# Mutational analysis of an antibody Fv against a NETI motif-containing protein

The target is a NETI motif-containing protein from Bacillaceae: MKPKKQTFEVGANETISDCLARMEREGYRPVRRIEKPVFAQKNSKAEPKYVRQRIVFEGIRTDGNDFA

The starting Fv, its heavy (HC) and light (LC) chains each numbered sequentially, is: VH: QVQLVQSGAEVKKPGASVKVSCKASGYTSTKGNVNWMRQAPGQGLEWMGWISLKSGKTTYADKFQGRVTFTLDTSISTAYMELSRLRSDDTAVYYCARPDPGPFSWLISKWGQGTLVTVSS VL: DVVMTQSPLSLPVTLGQPASISCRSSQSLLDSNVLGQLHWYLQKPGQSPQLLIYLIDVRAWGVPDRFSGSGSGTDFTLKISRVEAEDVGVYYCMQEGPKTLTFGQGTKLEIK

Predicted complex (target, then binder):
Amino acid sequence: MKPKKQTFEVGANETISDCLARMEREGYRPVRRIEKPVFAQKNSKAEPKYVRQRIVFEGIRTDGNDFA
Amino acid sequence: QVQLVQSGAEVKKPGASVKVSCKASGYTSTKGNVNWMRQAPGQGLEWMGWISLKSGKTTYADKFQGRVTFTLDTSISTAYMELSRLRSDDTAVYYCARPDPGPFSWLISKWGQGTLVTVSS
Amino acid sequence: DVVMTQSPLSLPVTLGQPASISCRSSQSLLDSNVLGQLHWYLQKPGQSPQLLIYLIDVRAWGVPDRFSGSGSGTDFTLKISRVEAEDVGVYYCMQEGPKTLTFGQGTKLEIK
Repeated sequence: MKPKKQTFEVGANETISDCLARMEREGYRPVRRIEKPVFAQKNSKAEPKYVRQRIVFEGIRTDGNDFA
Repeated sequence: QVQLVQSGAEVKKPGASVKVSCKASGYTSTKGNVNWMRQAPGQGLEWMGWISLKSGKTTYADKFQGRVTFTLDTSISTAYMELSRLRSDDTAVYYCARPDPGPFSWLISKWGQGTLVTVSS
Repeated sequence: DVVMTQSPLSLPVTLGQPASISCRSSQSLLDSNVLGQLHWYLQKPGQSPQLLIYLIDVRAWGVPDRFSGSGSGTDFTLKISRVEAEDVGVYYCMQEGPKTLTFGQGTKLEIK
């Protein structure tokens, strides 16, 4: 059974729109967006470098109940 | 191609009621809501509420609670908004809006052409 | 309820110059009692509103990339990098939540 609430992460090789379309196909409406920076270091002495934004949507299932 | 076609302009006296129709041509989706908005001359958009296409459940904005009624006739793909006890400050263009049949059932992306309702004595 | 406040309300811009429109909510849209989504609409003169940007920064289909959105929580911005004549109209932010929708007052963009 699909949960009432579920998170969907935007993949490194997909657009926000692609992720949202995937959520719709699974029956989820986006209700919250969380963005976290991703940093990486070449070694323990190197400055951390920004790599990308990690974007996660929280979805609420809309099966049979209207969102209102 | 989806179109939302609204009924024509109306002139009403204070105290009367008006019923505006909004016909969806080109699809029969039951996902999402039909929203009703209005816009007084020279002013901004104001949300009046919505009706679920699937369940027919309604939500009315507090300002209109008790004066507005939304209904559906799914057999002809038409939504209705009826506003009662009209006042002169109800003069506005009334819009219906809903998701088109695209990928997102929650996204208000299609608007009707608007219906001018003029309330004057 | 959540109140959306836009500024400026009137925005005269020279063709080719950037424009920026602010939208502020009275409550954080991330608040668990709000769970609001932020969208932008453009109403060109004599027309119905049209969707411009949804979910803060995603352009609707067919919207030029000179339009961009940003923001979080209570503060949101729509930017136009180079204003063109076809951009004239009234811009509205709208918060959309589980129970209600609220529009900003609108920002009228005109060419000076």

All structures and binding outcomes are computed predictions, untested by experiment.

(1) Carrying W to D at HC position 106, the Fv is predicted to bind more weakly than its parent, the starting design. HC W106 rests against target R29 and P30, whereas the aspartate variant cannot be placed reliably. A short carboxylate probably cannot replace the broad ring, even beside an arginine.

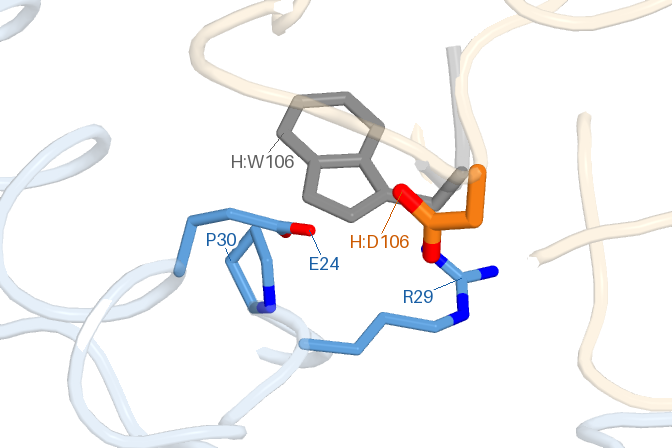
HC W to D at position 106 is overlaid on the parent's pose, with the old side chain gray, the new one orange, and target E24, R29 and P30 blue. These views use one predicted model apiece and draw its polar contacts as dashes; the description keeps to bonds found in a majority of the models.

(2) For W to V at HC position 106 with L to M at LC position 55, the prediction is worse binding. Besides the tryptophan, this removes LC L55, which contacts target L20 and P30 and hydrogen-bonds through its backbone to target R33. No dependable binding mode emerges, and the effects of the two mutations cannot be separated.

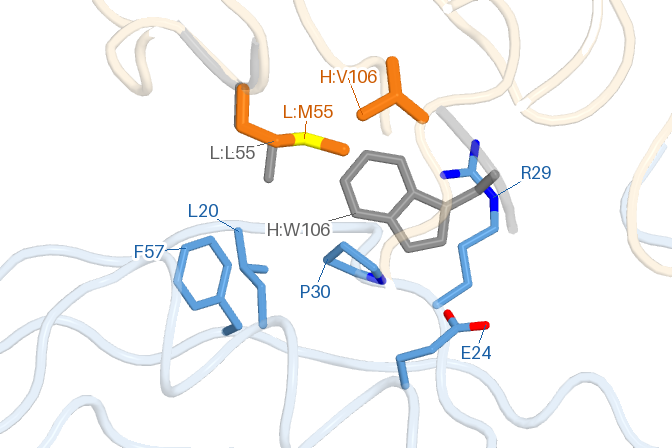
HC W to V at position 106 and LC L to M at position 55 are overlaid on the parent's pose near target L20, E24, R29, P30 and F57.

(3) Once L to D at LC position 55 is introduced, the Fv is expected to become a weaker binder. Its placement is again uncertain. Target L20 and P30 offer a nonpolar surface, where aspartate would presumably shed water without compensation.

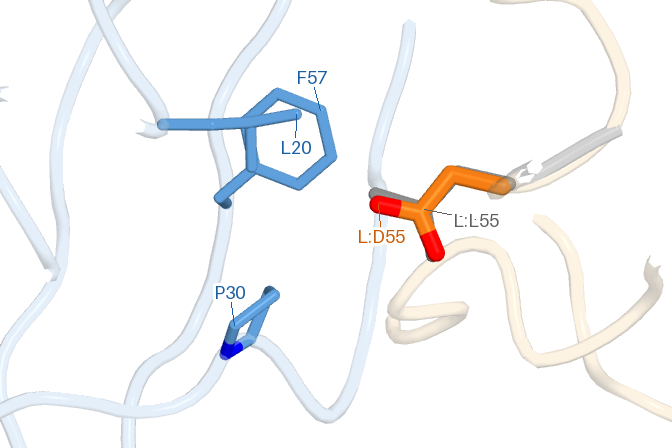
LC L to D at position 55 is overlaid on the parent's pose beside target L20, P30 and F57.

(4) With E to Q at LC position 96 included, the Fv is predicted to outbind the parent by a wide margin. LC E96 forms a salt bridge with target R29. Glutamine instead bonds to R29 through its backbone, lies against target A68 and hydrogen-bonds to the A68 backbone. An amide can donate a hydrogen bond where a carboxylate cannot, which may outweigh the lost ion pair. Elsewhere, the HC gains contacts with target S17, A21 and D66, although HC W106 leaves R29. This design becomes the parent.

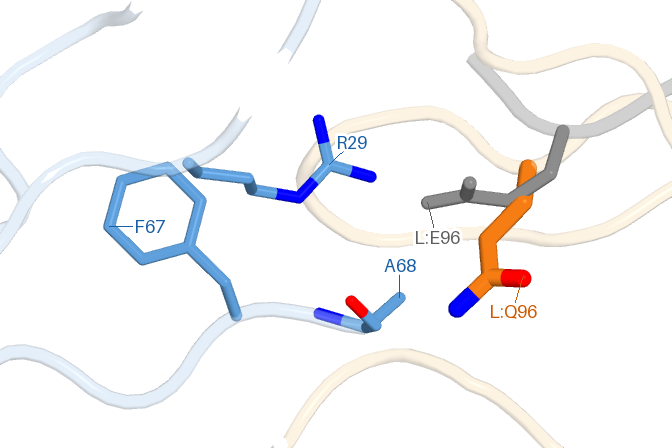
LC E to Q at position 96 is shown with target R29, F67 and A68.

(5) The variant with S to I at HC position 52 shows poorer predicted binding. Isoleucine still touches target D66 but lacks the serine's hydrogen bond to it, and HC W50 and S55 also lose their hold on D66. This aspartate appears to prefer small, polar neighbours.

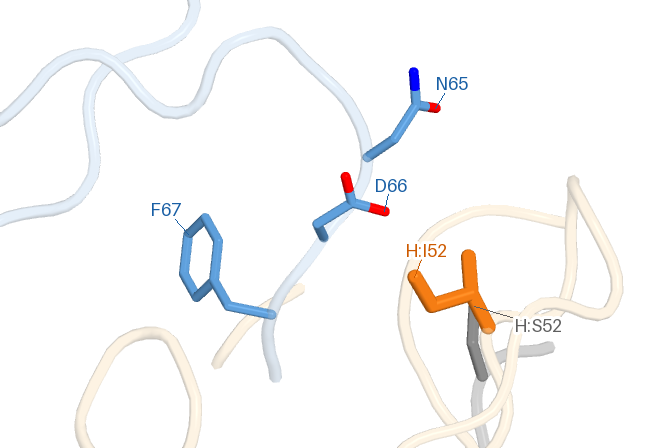
HC S to I at position 52 is shown with target N65, D66 and F67.

(6) Carrying L to D at LC position 29 and Q to L at LC position 37, the Fv is predicted to bind more strongly than the parent. LC L37 trades the glutamine's hydrogen bond to the target P30 backbone for packing along P30, V31 and R32. LC N33 gains a main-chain bond with target E35, and HC W106 now reaches target L20 and R29. LC position 29 makes no persistent contact in either form, so the new leucine is the likelier cause, though it is not tested alone. Both mutations are carried forward.

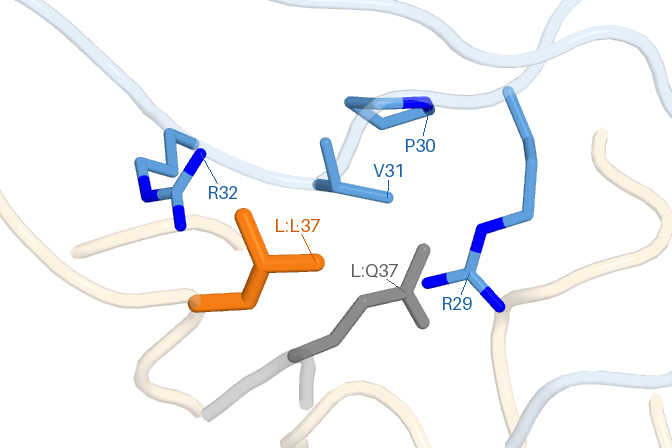
LC Q to L at position 37 is shown with target R29, P30, V31 and R32.

(7) For L to V at LC position 35 with P to G at LC position 98, the computed result is worse binding. LC L35 pairs its backbone with target R33 and leans on target E35. Valine holds neither contact, and the LC N33 bond to E35 also disappears. LC G98 keeps the proline's main-chain bond with target A68, which points toward the valine, although glycine's flexibility may contribute.

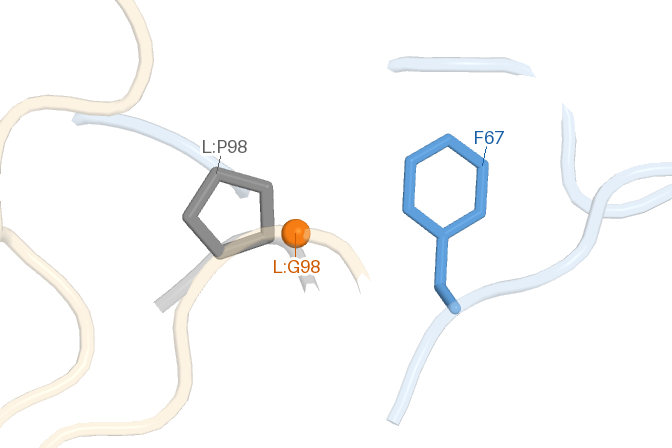
LC P to G at position 98 is shown with target F67.

(8) Once K to M at LC position 99 is introduced, modelled binding weakens. LC K99 hydrogen-bonds to the backbone of target D66, while methionine only grazes D66 and A68. The side chains are similar in length, so the missing amine is the probable cause.

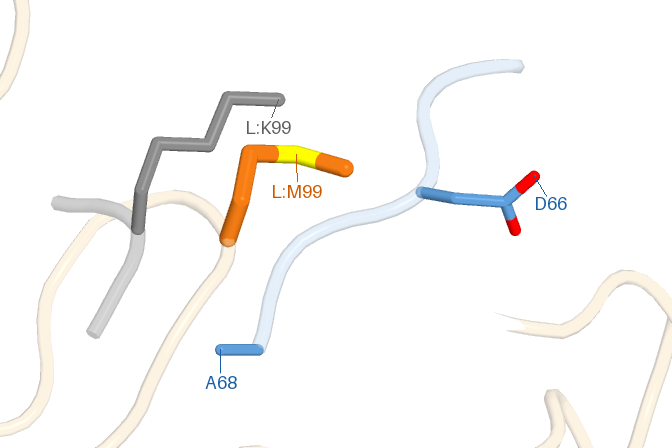
LC K to M at position 99 is shown with target D66 and A68.

(9) With S to D at HC position 105 and L to R at LC position 101, the Fv is expected to fall far short of the parent. HC S105 hydrogen-bonds to target E24 through both backbone and hydroxyl, and aspartate replaces this with a likely repulsion between acids. LC R101 loses the leucine's faint contact with target A68, while HC N33 and LC Q96 release the backbones of target F67 and A68. Either mutation could be costly.

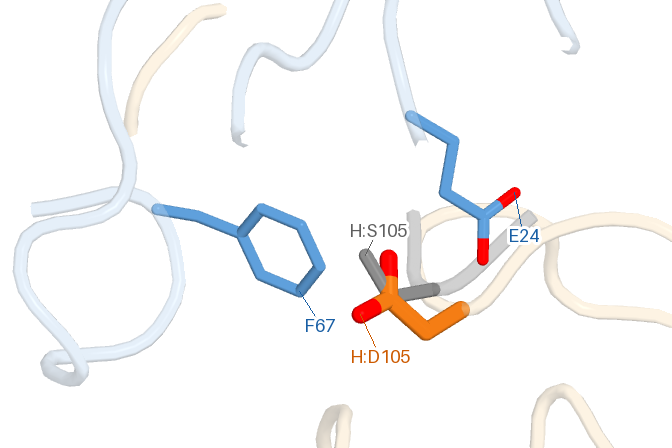
HC S to D at position 105 is shown with target E24 and F67.

(10) The variant with F to Y at HC position 104 and L to E at LC position 37 shows much poorer predicted binding. HC F104 covers target L20 and A21, but tyrosine retains only L20. LC E37 keeps target P30 and V31, loses R32 and forms a salt bridge with R29. That ion pair apparently fails to repay the lost packing and the cost of a charge beside nonpolar residues.

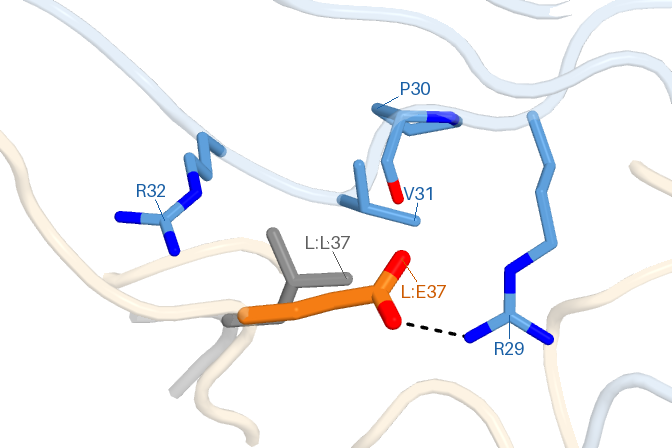
LC L to E at position 37 is shown with target R29, P30, V31 and R32.

(11) Carrying N to F at HC position 33 and P to F at LC position 98, the Fv is predicted to be a weaker binder. HC F33 meets target T62 in place of the asparagine's hydrogen bond to the F67 backbone. LC F98 contacts target K5, V31, I60 and F67, and its backbone bonds to R29 instead of A68. The Fv shifts, taking HC W50 off target D66, F67 and A68, perhaps because the rings together are too bulky for the original fit.

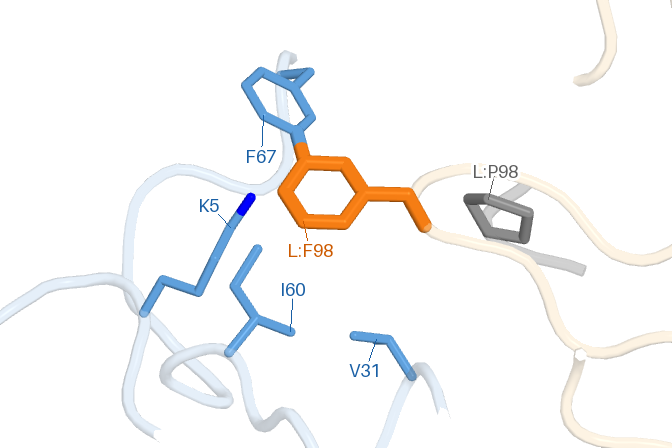
LC P to F at position 98 is shown with target K5, V31, I60 and F67.

(12) For K to R at HC position 57 with G to M at LC position 97, predicted binding is about the same. Arginine keeps the lysine's packing against target D66 and adds a salt bridge, while methionine, like glycine, merely brushes target A68. The contacts do not explain why the salt bridge brings no net gain, and the parent is retained.

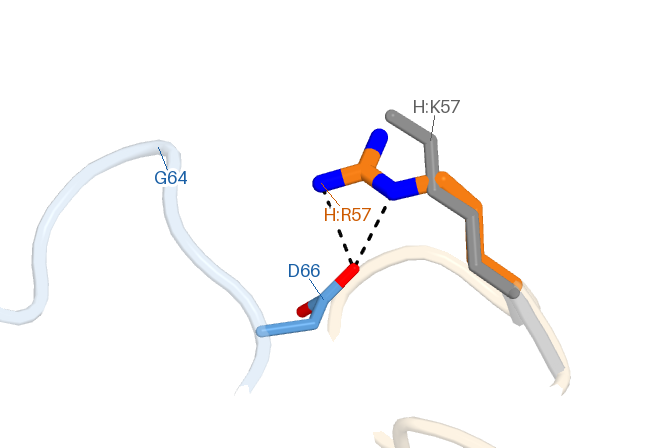
HC K to R at position 57 is shown with target G64 and D66.

(13) Once L to E at LC position 37 is introduced alone, the Fv is predicted to become a far weaker binder. The leucine lies along target P30, V31 and R32, whereas the glutamate variant finds no reliable placement. This mutation is therefore sufficient for a large loss without the tyrosine of design 10, consistent with a patch that prefers a nonpolar partner.

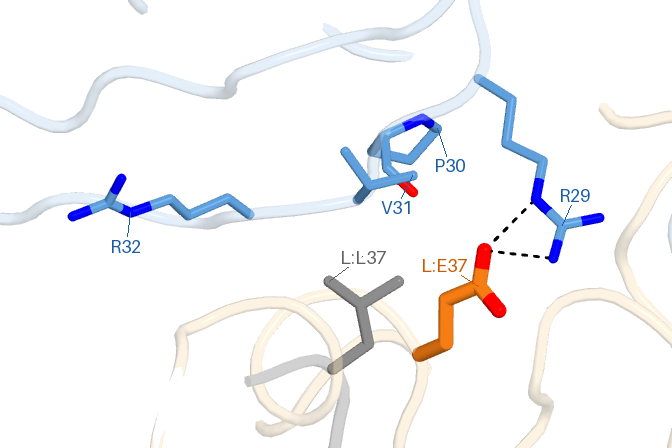
The single mutation LC L to E at position 37 is shown with target R29, P30, V31 and R32.

(14) With Q to Y at LC position 96 included, the Fv is expected to underperform the parent severely. Tyrosine gives up the glutamine's hydrogen bond and packing at target A68 and only skims R29. HC F104, LC L55 and LC V58 also lose target A21, F57 and I16, respectively, suggesting that the large ring disturbs the wider fit.

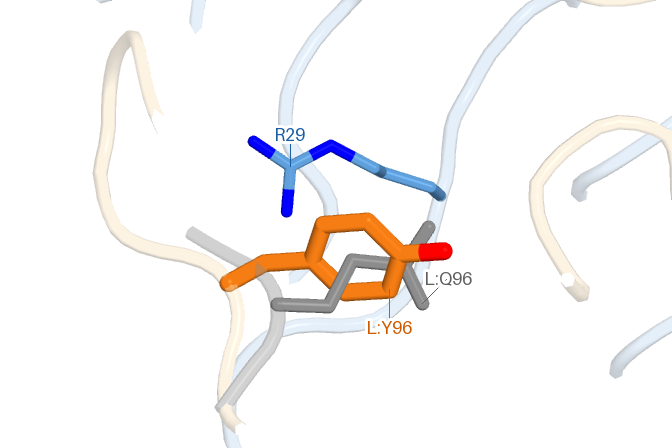
LC Q to Y at position 96 is shown near target R29, with the parent overlaid on the new pose.

(15) The variant with S to E at HC position 52 and Q to V at LC position 96 shows poorer computed binding. HC S52 has no lasting contact in this parent, and glutamate scarcely reaches target D66, itself an acid. Valine lacks the amide of LC Q96 and loses target A68. HC N33 and W50 also shed contacts with the target's D66 to A68 loop, so the pair seems to loosen that region.

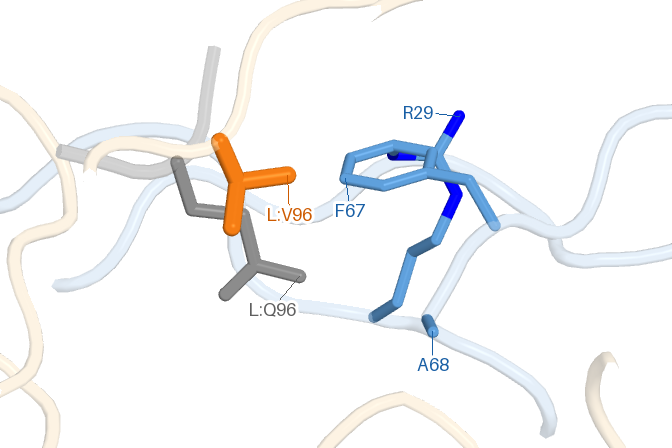
LC Q to V at position 96 is shown with target R29, F67 and A68.

(16) Carrying L to T at LC position 101, the Fv is predicted to bind far more weakly. The leucine only grazes target A68 and threonine makes no stable contact, a difference too small to explain the result directly. However, the Fv shifts, separating HC N33 from target F67 and HC W50 from target D66 and F67. LC L101 may therefore support the shape of the binding site.

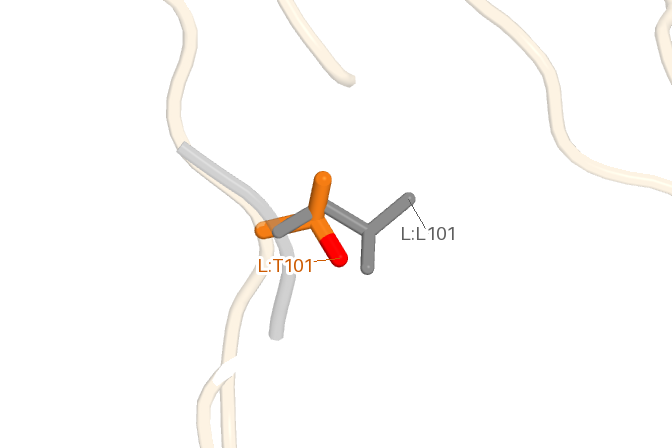
LC L to T at position 101 is shown with the parent overlaid on the new pose.

(17) For S to K at HC position 105 with V to Y at LC position 34, the prediction is worse binding. Despite its complementary charge, lysine hardly reaches target E24 and loses the serine's hydrogen bonds. LC Y34 rests on target R32 as valine does, but neighbouring LC N33 loses its main-chain bond with target E35. Either change may be responsible.

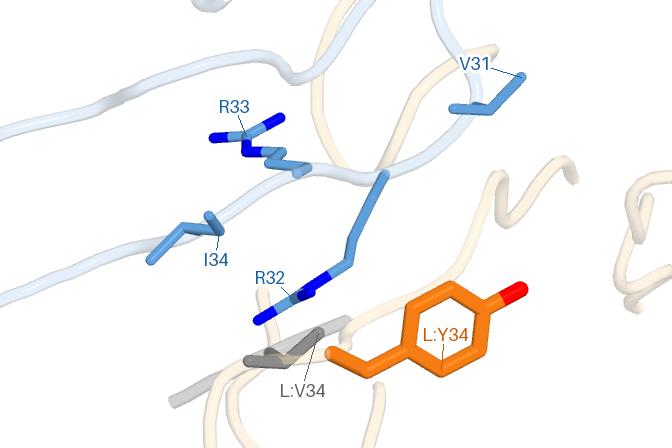
LC V to Y at position 34 is shown with target V31, R32, R33 and I34.

(18) Once P to G at HC position 103 and P to L at LC position 98 are introduced, the Fv is predicted to become a tighter binder. LC L98 preserves the main-chain bond with target A68 and adds packing against V31 and F67, while the LC G97 backbone bonds to target R29. HC position 103 only brushes target E24 before and after. Leucine plausibly fills a nonpolar space without the shift seen in design 11, though the glycine may also help. Both mutations are kept.

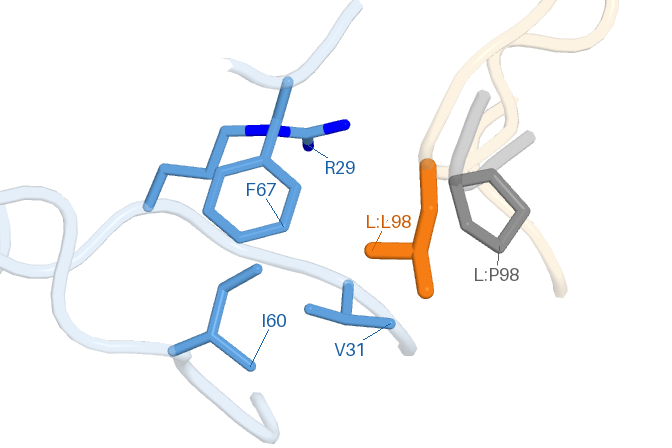
LC P to L at position 98 is shown with target R29, V31, I60 and F67.

Design 18 is the best overall, with a confidently modelled interface and far better predicted binding than the start. It carries HC G103 and LC D29, L37, Q96 and L98: VH: QVQLVQSGAEVKKPGASVKVSCKASGYTSTKGNVNWMRQAPGQGLEWMGWISLKSGKTTYADKFQGRVTFTLDTSISTAYMELSRLRSDDTAVYYCARPDPGGFSWLISKWGQGTLVTVSS VL: DVVMTQSPLSLPVTLGQPASISCRSSQSDLDSNVLGLLHWYLQKPGQSPQLLIYLIDVRAWGVPDRFSGSGSGTDFTLKISRVEAEDVGVYYCMQQGLKTLTFGQGTKLEIK

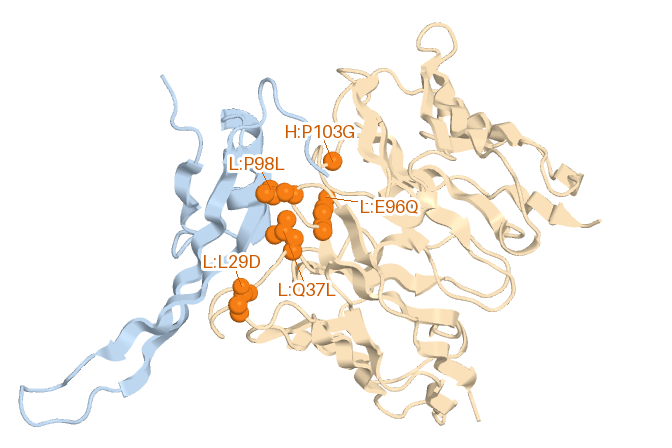
The final complex is shown with the target pale blue, the Fv pale orange and side chains that differ from the start as orange spheres.

At the target's D66 to A68 loop, the predictions favor hydrogen-bond donors at HC N33, S52 and S55 and LC Q96 and K99, alongside the aromatic HC W50. Glutamine at LC position 96 has the clearest support, and LC L101 appears important despite minimal contact. Along the target's strands, they favor HC W106 and leucines at LC positions 35, 37, 55 and 98, with backbone pairing to target R33 and E35. At the target's helix, they favor HC F104 over L20 and A21 and a small hydroxyl at HC position 105 for E24. Several of these preferences rest only on paired mutations.

The predictions disfavor acids in place of the hydrophobic HC W106, LC L37 and LC L55, bulk at LC position 96, and nonpolar replacements for the donors around the loop. In this series, a salt bridge alone is a poor guide, and close packing with hydrogen bonds to the target backbone more often accompanies better predicted binding.